Q: What surface does this 88-residue minibinder cover on its target, adenylate kinase from Prochlorococcus marinus?

Target: MKSRLLFLGPPGAGKGTQAKLLCENQGLIHLSTGDLLRAEVNAQSPLGKEAALIMNKGELVSDEIVLSIVQKRLSADAKSGWLLDGFPRNLIQAQSLQQLLENVSQPIQAVLLIELDDETLIKRLLSRGRSDDTQEVIRHRLEVYREKTAPLVDFYQSLGILVKIQGEGDVKDVALTIRSALGLVM

Starting binder: SKVRLADEPPVDMENPELARRYLEAQQNALEDFQEAAERGTANIPILALHIIMTDYLMEEAIDDLDYETAAELKDVLRRMMRLFRRVR

The two are predicted to dock like this:
């Protein structure tokens, strides 16, 4: 069964909710990049020395540190499987992650792309109550989002591991669709 | 089920209160580092971790289409990086 996973999808598609549900249901380790990084900051982690050294060289710091945190977590315990959240966000990050995961013999088995049409996403985003948001502004922002993420989606499609998930329906309907697409059960 | 989706804050969308709390935490950290730098006591490794966190939060806000929060985080990031170059 597929137990090394990544979610992709636009804001409002439900990927955070679905990630939590899937991890709880299947006993996967939820690799929340934000939570892992906050824990390192709060602990005043020795990774700070490494980060400072990289910054002194003028190199891209956040990718290396995020990858280091992910690798550290996988080394501790990953036998139950995992779902990575919050990384990668672009093609360069995806390529770096792919190499890291191959080096530790834990390649991603499926990338779940939650799909939902723009009109439904616009309704959800308008309902969050931001002043000055209009349907046309939100539509443009979604277009920009889709253009930025297309190379990322194409990369995982070219690897043959992209799984498209219809995101329509309530939370439980989508969760069942995801589990069915992974062959996990009813 | 439709009522549930419409009546609850979307969990799949960032909670605006949570994003603002994270922004405020980084703004406070910047002030603390500025004070420490004036006294020659800035913890450079910890400042580096906060720079990484601020960058991550900025990208998260962009992904959530929260461009207002992202712009404020970008300003904090710029200031932290300038401070880092001064104290490193």
């Amino acid at each position: 069964m597929k137990s090394r996973l990544l979610f992709l999808g636009p804001p409002g598609a439900g990927k955070g909710t679905q990630a939590k549900l899937l991890c709880e249901n299947q006993g996967l380790i939820h690799l929340s990049t934000g939570d892992l990084l906050r824990a390192e900051v709060n602990a005043q982690s020795p990774l700070g020395k490494e980060a400072a050294l990289i910054m002194n060289k003028g190199e891209l710091v956040s990718d290396e540190i995020v990858l280091s945190i992910v690798q550290k977590r996988l080394s501790a315990d990953a036998k139950s499987g995992w779902l990575l959240d919050g990384f990668p966000r672009n093609l360069i990050q995806a390529q770096s992650l792919q190499q890291l995961l191959e080096n530790v013999s834990q390649p991603i088995q499926a990338v779940l792309l939650i799909e939902l049409d723009d009109e439904t996403l616009i309704k959800r985003l308008l309902s969050r109550g931001r002043s000055d948001d209009t349907q046309e502004v939100i539509r443009h922002r979604l277009e920009v989002y889709r253009e930025k993420t297309a190379p990322l989606v194409d990369f995982y499609q070219s690897l043959g591991i992209l799984v498209k998930i219809q995101g329509e329906g309530d939370v439980k309907d989508v969760a069942l669709t995801i589990r069915s697409a992974l062959g996990l059960v009813m | 089920s439709k009522v549930r989706l419409a009546d609850e804050p979307p969990v799949d969308m960032e909670n605006p209160e949570l994003a603002r709390r994270y922004l405020e935490a980084q703004q406070n950290a910047l002030e603390d580092f500025q004070e420490a730098a004036e006294r020659g006591t800035a913890n450079i490794p910890i400042l580096a971790l906060h720079i990484i966190m601020t960058d991550y939060l900025m990208e998260e806000a962009i992904d959530d289409l929260d461009y207002e929060t992202a712009a404020e985080l970008k300003d904090v990031l710029r200031r932290m990086m300038r401070l880092f170059r001064r104290v490193r």

A: Its second helix lies across a largely hydrophobic helical patch that includes the target's L37, V41, A52 and M55. The end of that helix and the following loop reach the target's arginines R89, R128, R130 and R141. Every structure and binding outcome here is predicted from a modelled interface, not measured.

Q: Each round is compared with the incumbent, the best design so far. The binder's E59, in helix 2, rests against the target's R89 and makes a backbone hydrogen bond to it. What does E59W do to affinity?

A: It raises predicted affinity, giving a new incumbent. The tryptophan only grazes R89, and the binder's M13 loses the target's R128, so the contacts don't explain the gain.

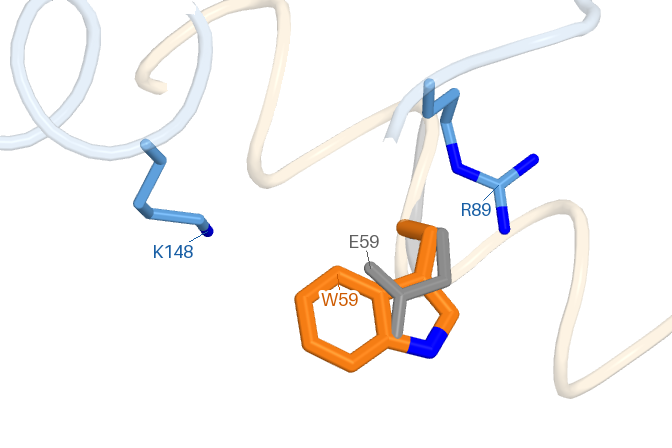
E59W beside target R89 and K148, with the old side chain gray, the new one orange and target residues blue. Here and below, any dashes link polar atoms that lie close in one sampled model; some don't hold up in repeat predictions, and the text doesn't count them.

Q: The binder's terminal R88 touches the target's N56. Is R88D likely to hurt?

A: No, predicted binding stays about the same, and R88 stays. Aspartate hydrogen-bonds to N56, perhaps trading one modest contact for another.

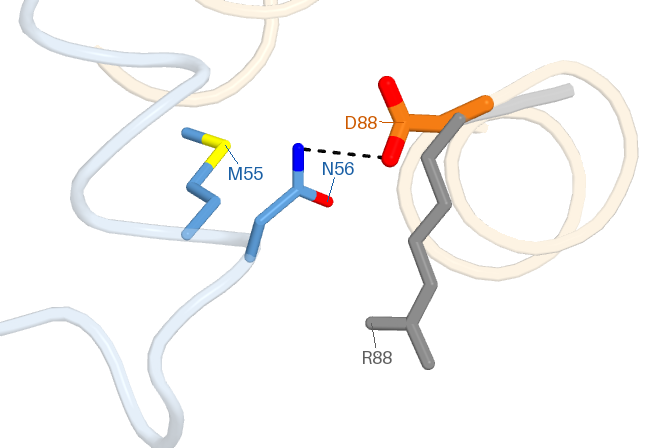
R88D beside target M55 and N56.

Q: The binder's W59 grazes R89, while its loop residue L65 sits against the target's P11, R141 and L142. Would you keep W59Y/L65Y or drop it?

A: Drop it; predicted binding suffers. Y59 rests on R89 and Y65 adds the target's L125, but the binder shifts and its I52 loses the target's L37. Extra bulk at 65 may be responsible, though neither substitution is isolated.

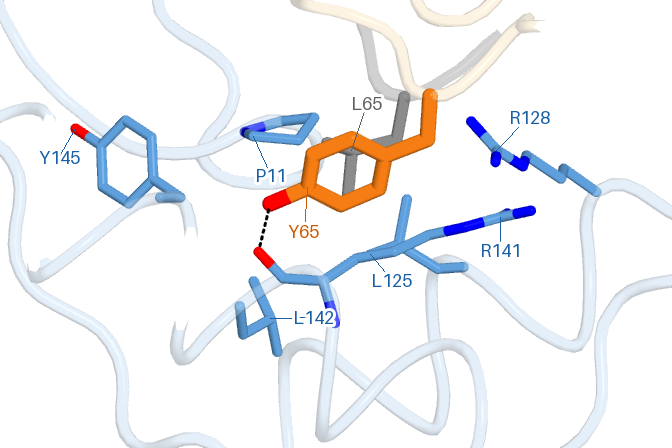
L65Y among target P11, L125, R128, R141, L142 and Y145.

Q: The binder's D64 ends helix 2, its backbone hydrogen-bonded to the target's R128. Following D64N, how does the binder compare with the incumbent?

A: It is predicted to bind better, so N64 joins W59. The backbone bond persists. Elsewhere, the binder's L5 gains the target's R38 and V41, while its Y22 loses R38. Asparagine removes a charge with little change in size, but the local contacts don't show why that helps.

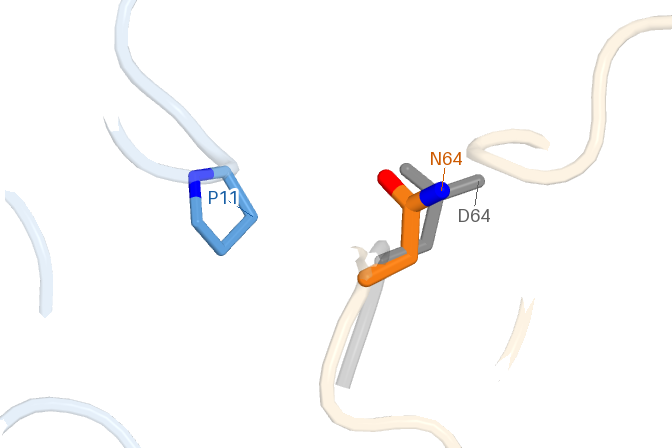
D64N beside target P11.

Q: In helix 2, the binder's I46 touches the target's Q44, and its I52 touches M55, S62 and I65. Does I46M/I52V weaken or strengthen binding?

A: Neither, by prediction, and the incumbent stands. Methionine adds the target's V41, while the shorter valine loses M55. A gain and a loss may cancel, or both may be unimportant.

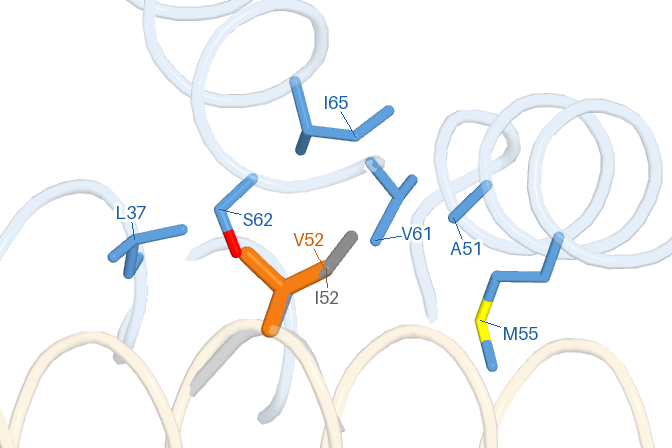
I52V among target L37, A51, M55, V61, S62 and I65.

Q: The binder's loop residue D66 forms a salt bridge with the target's R130. Does D66H loosen or tighten the grip?

A: The modelled grip is essentially unchanged, so D66 remains. Histidine gives up the bridge and leans on the target's R128, while the binder's V11 gains the target's D35. Either the bridge contributes little or these contacts compensate.

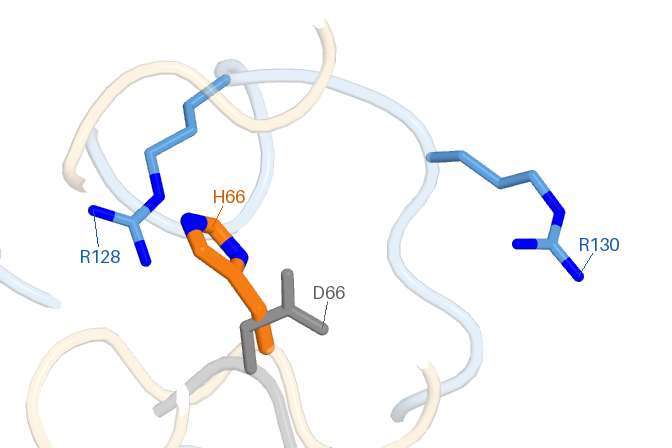
D66H beside target R128 and R130.

Q: The binder's A48, in helix 2, nestles against the target's A51, A52 and M55. What does A48L do to affinity?

A: It lowers predicted affinity, so alanine stays. Leucine meets the same residues, but the binder's I51 and I52 both lose M55, even as its M81 gains it. The helices probably fit too closely here for a larger side chain.

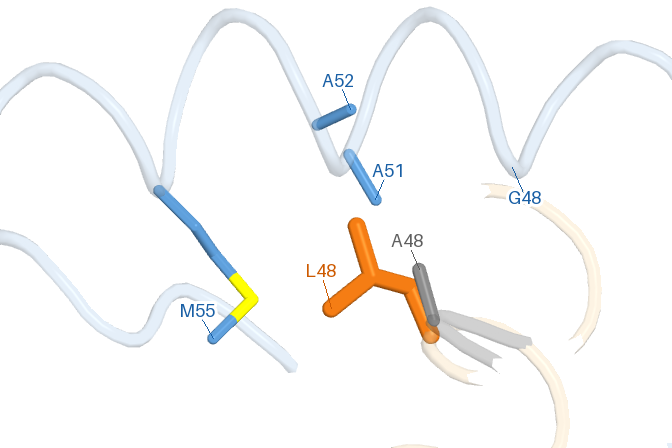
A48L against target G48, A51, A52 and M55.

Q: The binder's loop residue E8 makes a backbone hydrogen bond to the target's R38, and its I46 touches Q44. Is E8L/I46H likely to hurt?

A: No, it is predicted to help, and both substitutions enter the incumbent. L8 keeps the backbone bond. H46 contacts the target's V41 and Q44 and hydrogen-bonds to the V41 backbone, which isoleucine's side chain cannot do. The binder's Y22, N43 and D55 also gain the target's R38, Q44 and L60, respectively. The added hydrogen bonds plausibly contribute, but this round can't divide the credit.

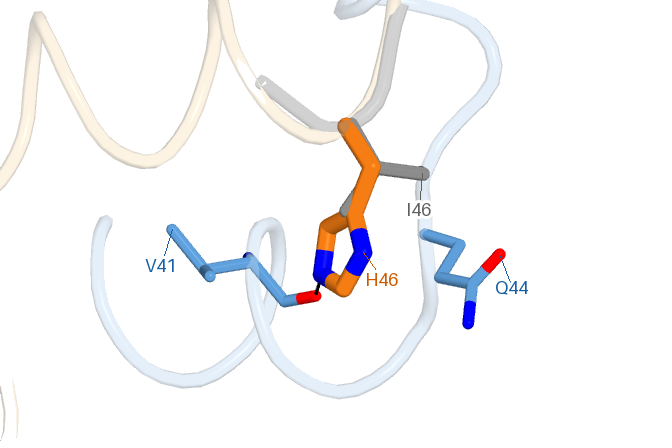
I46H beside target V41 and Q44.

Q: The binder's E68, in helix 3, lies near the target's D132, another negative charge. Would you keep E68A or drop it?

A: Either way; predicted binding doesn't shift, and the incumbent retains E68. Alanine hardly reaches D132. Any repulsion it relieves is probably weak.

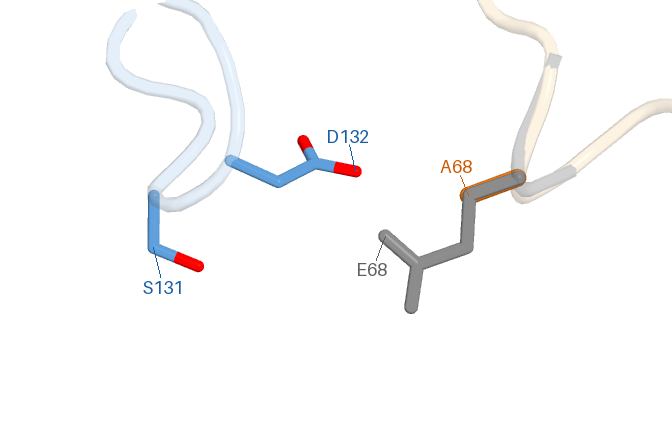
E68A beside target S131 and D132.

Q: In the incumbent, W59 now lies against the target's R89. Following W59F, how does the binder compare?

A: It is expected to bind comparably, and W59 stays. Phenylalanine also rests on R89. Aromatic rings can lie favorably against arginine, and the smaller ring seems sufficient.

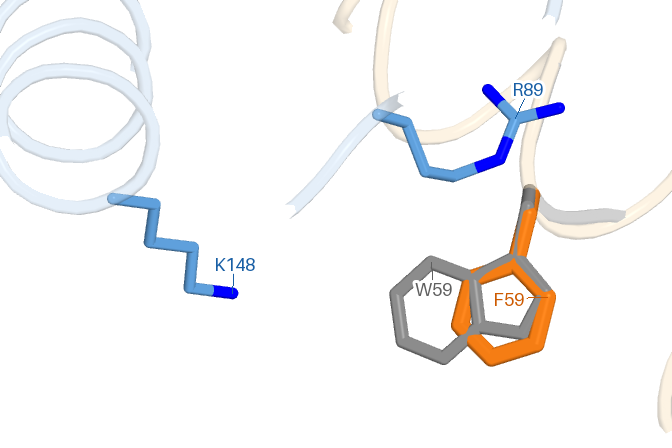
W59F beside target R89 and K148.

Q: The binder's N64 and L65 make backbone hydrogen bonds to the target's R128 and R141, with L65 also touching P11 and L142. Does N64Y/L65Y weaken or strengthen binding?

A: It weakens predicted binding and is set aside. Y64 only brushes the target's P11, R128 and R130, Y65 loses L142, and both backbone bonds disappear. Both variants containing L65Y fare worse, suggesting that tyrosine fits poorly there, although it never appears alone.

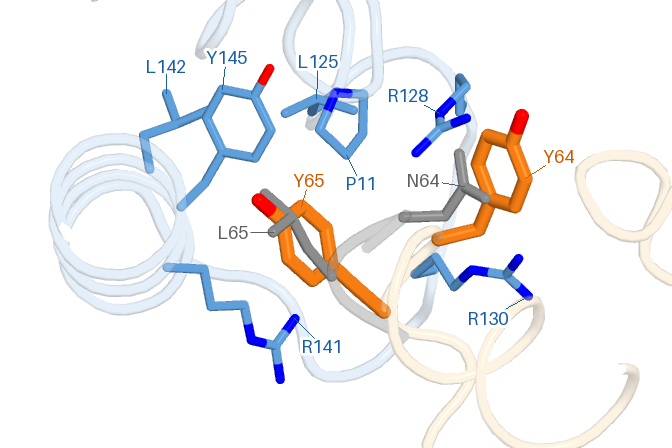
N64Y/L65Y among target P11, L125, R128, R130, R141, L142 and Y145.

Q: The binder's D66 still pairs with the target's R130. Does D66E loosen or tighten the grip?

A: Neither, in the model, so D66 stays. Glutamate preserves the salt bridge. Since histidine is tolerated too, this position seems undemanding about both length and charge.

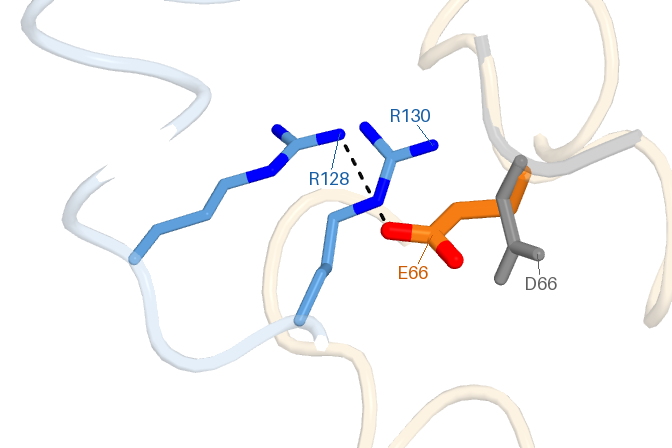
D66E beside target R128 and R130.

Q: The binder's loop residue E14 hydrogen-bonds to the backbone of the target's G12. What does E14N do to affinity?

A: Nothing meaningful; computed affinity holds steady, and E14 remains. Asparagine bonds to the target's R128 instead, apparently an even exchange.

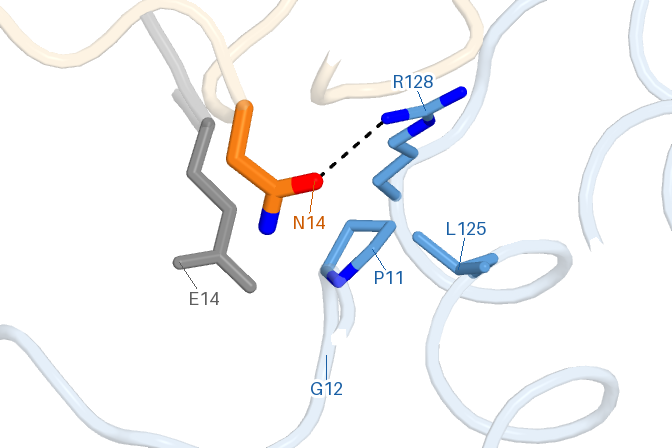
E14N among target P11, G12, L125 and R128.

Q: The binder's L8 holds the target's R38 through a backbone hydrogen bond. Is L8F likely to hurt?

A: Yes, it is predicted to hurt, so L8 stays. The bond survives, but the binder's Y22 no longer nestles against R38. The larger ring may disturb the arrangement around that arginine.

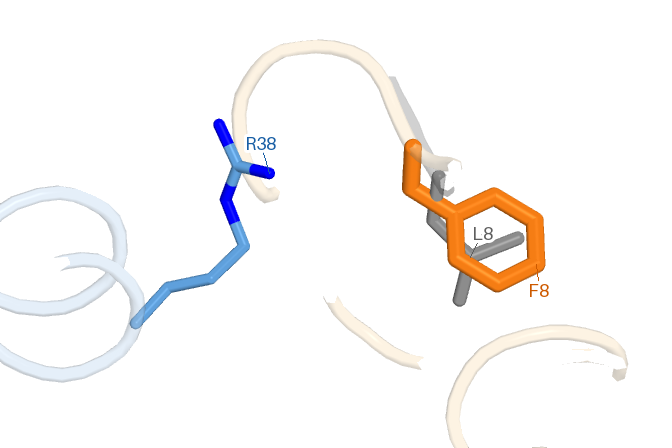
L8F beside target R38.

Q: The binder's H46 touches the target's V41 and Q44 and bonds to the V41 backbone. Would you keep H46Q or drop it?

A: Either would do; predicted binding is about the same, and H46 stays. Glutamine keeps the hydrogen bond and the Q44 contact, though it no longer rests on V41. That suggests the hydrogen bond matters more than the ring.

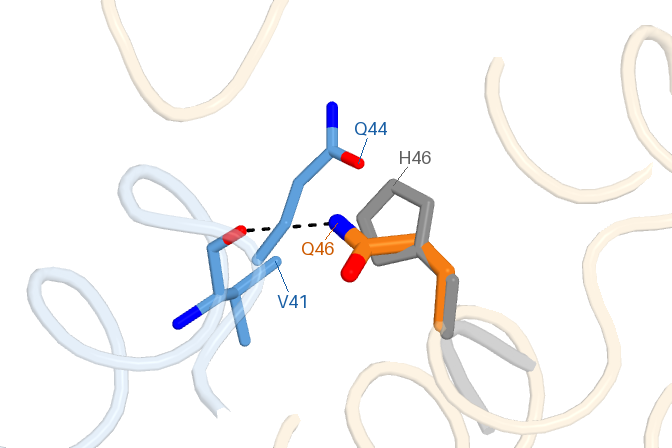
H46Q beside target V41 and Q44.

Q: Which design is best overall?

A: The one carrying E8L/I46H/W59 and N64, that is, E8L/I46H/E59W/D64N relative to the start. It is predicted to bind far better than the starting binder, and its interface is modelled with confidence.

Final binder: SKVRLADLPPVDMENPELARRYLEAQQNALEDFQEAAERGTANIPHLALHIIMTDYLMWEAIDNLDYETAAELKDVLRRMMRLFRRVR

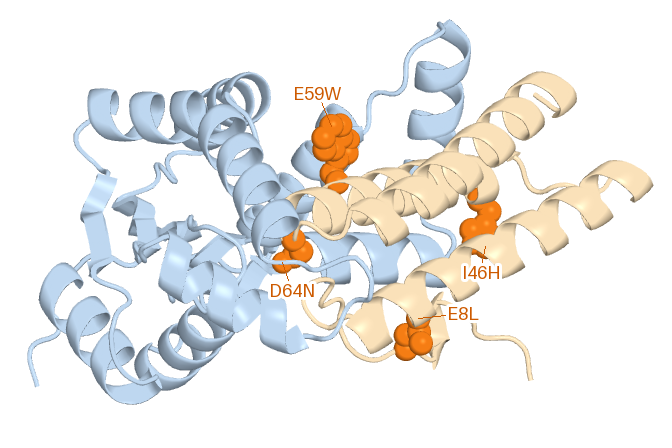
The final complex, with the target pale blue, the binder pale orange and the side chains of E8L/I46H/E59W/D64N as orange spheres.

Q: What does this target want from a binder?

A: The predictions favor a closely fitting helix 2. The binder's A48, L49, I51, I52, M53 and Y56, helped by F84, cover the patch around the target's L37, V41 and M55, though most of these are never varied. The favored binder has a small residue at 48, an aromatic such as tryptophan or phenylalanine at 59, and asparagine over aspartate at 64. A hydrogen-bond donor, histidine or glutamine, appears to suit 46, and leucine suits 8 and 65.

Binder positions 14, 66, 68 and 88 tolerate the substitutions tried, without predicted gain. The predictions argue against extra bulk where the fit seems already close: leucine at 48, phenylalanine at 8 and probably tyrosine at 65.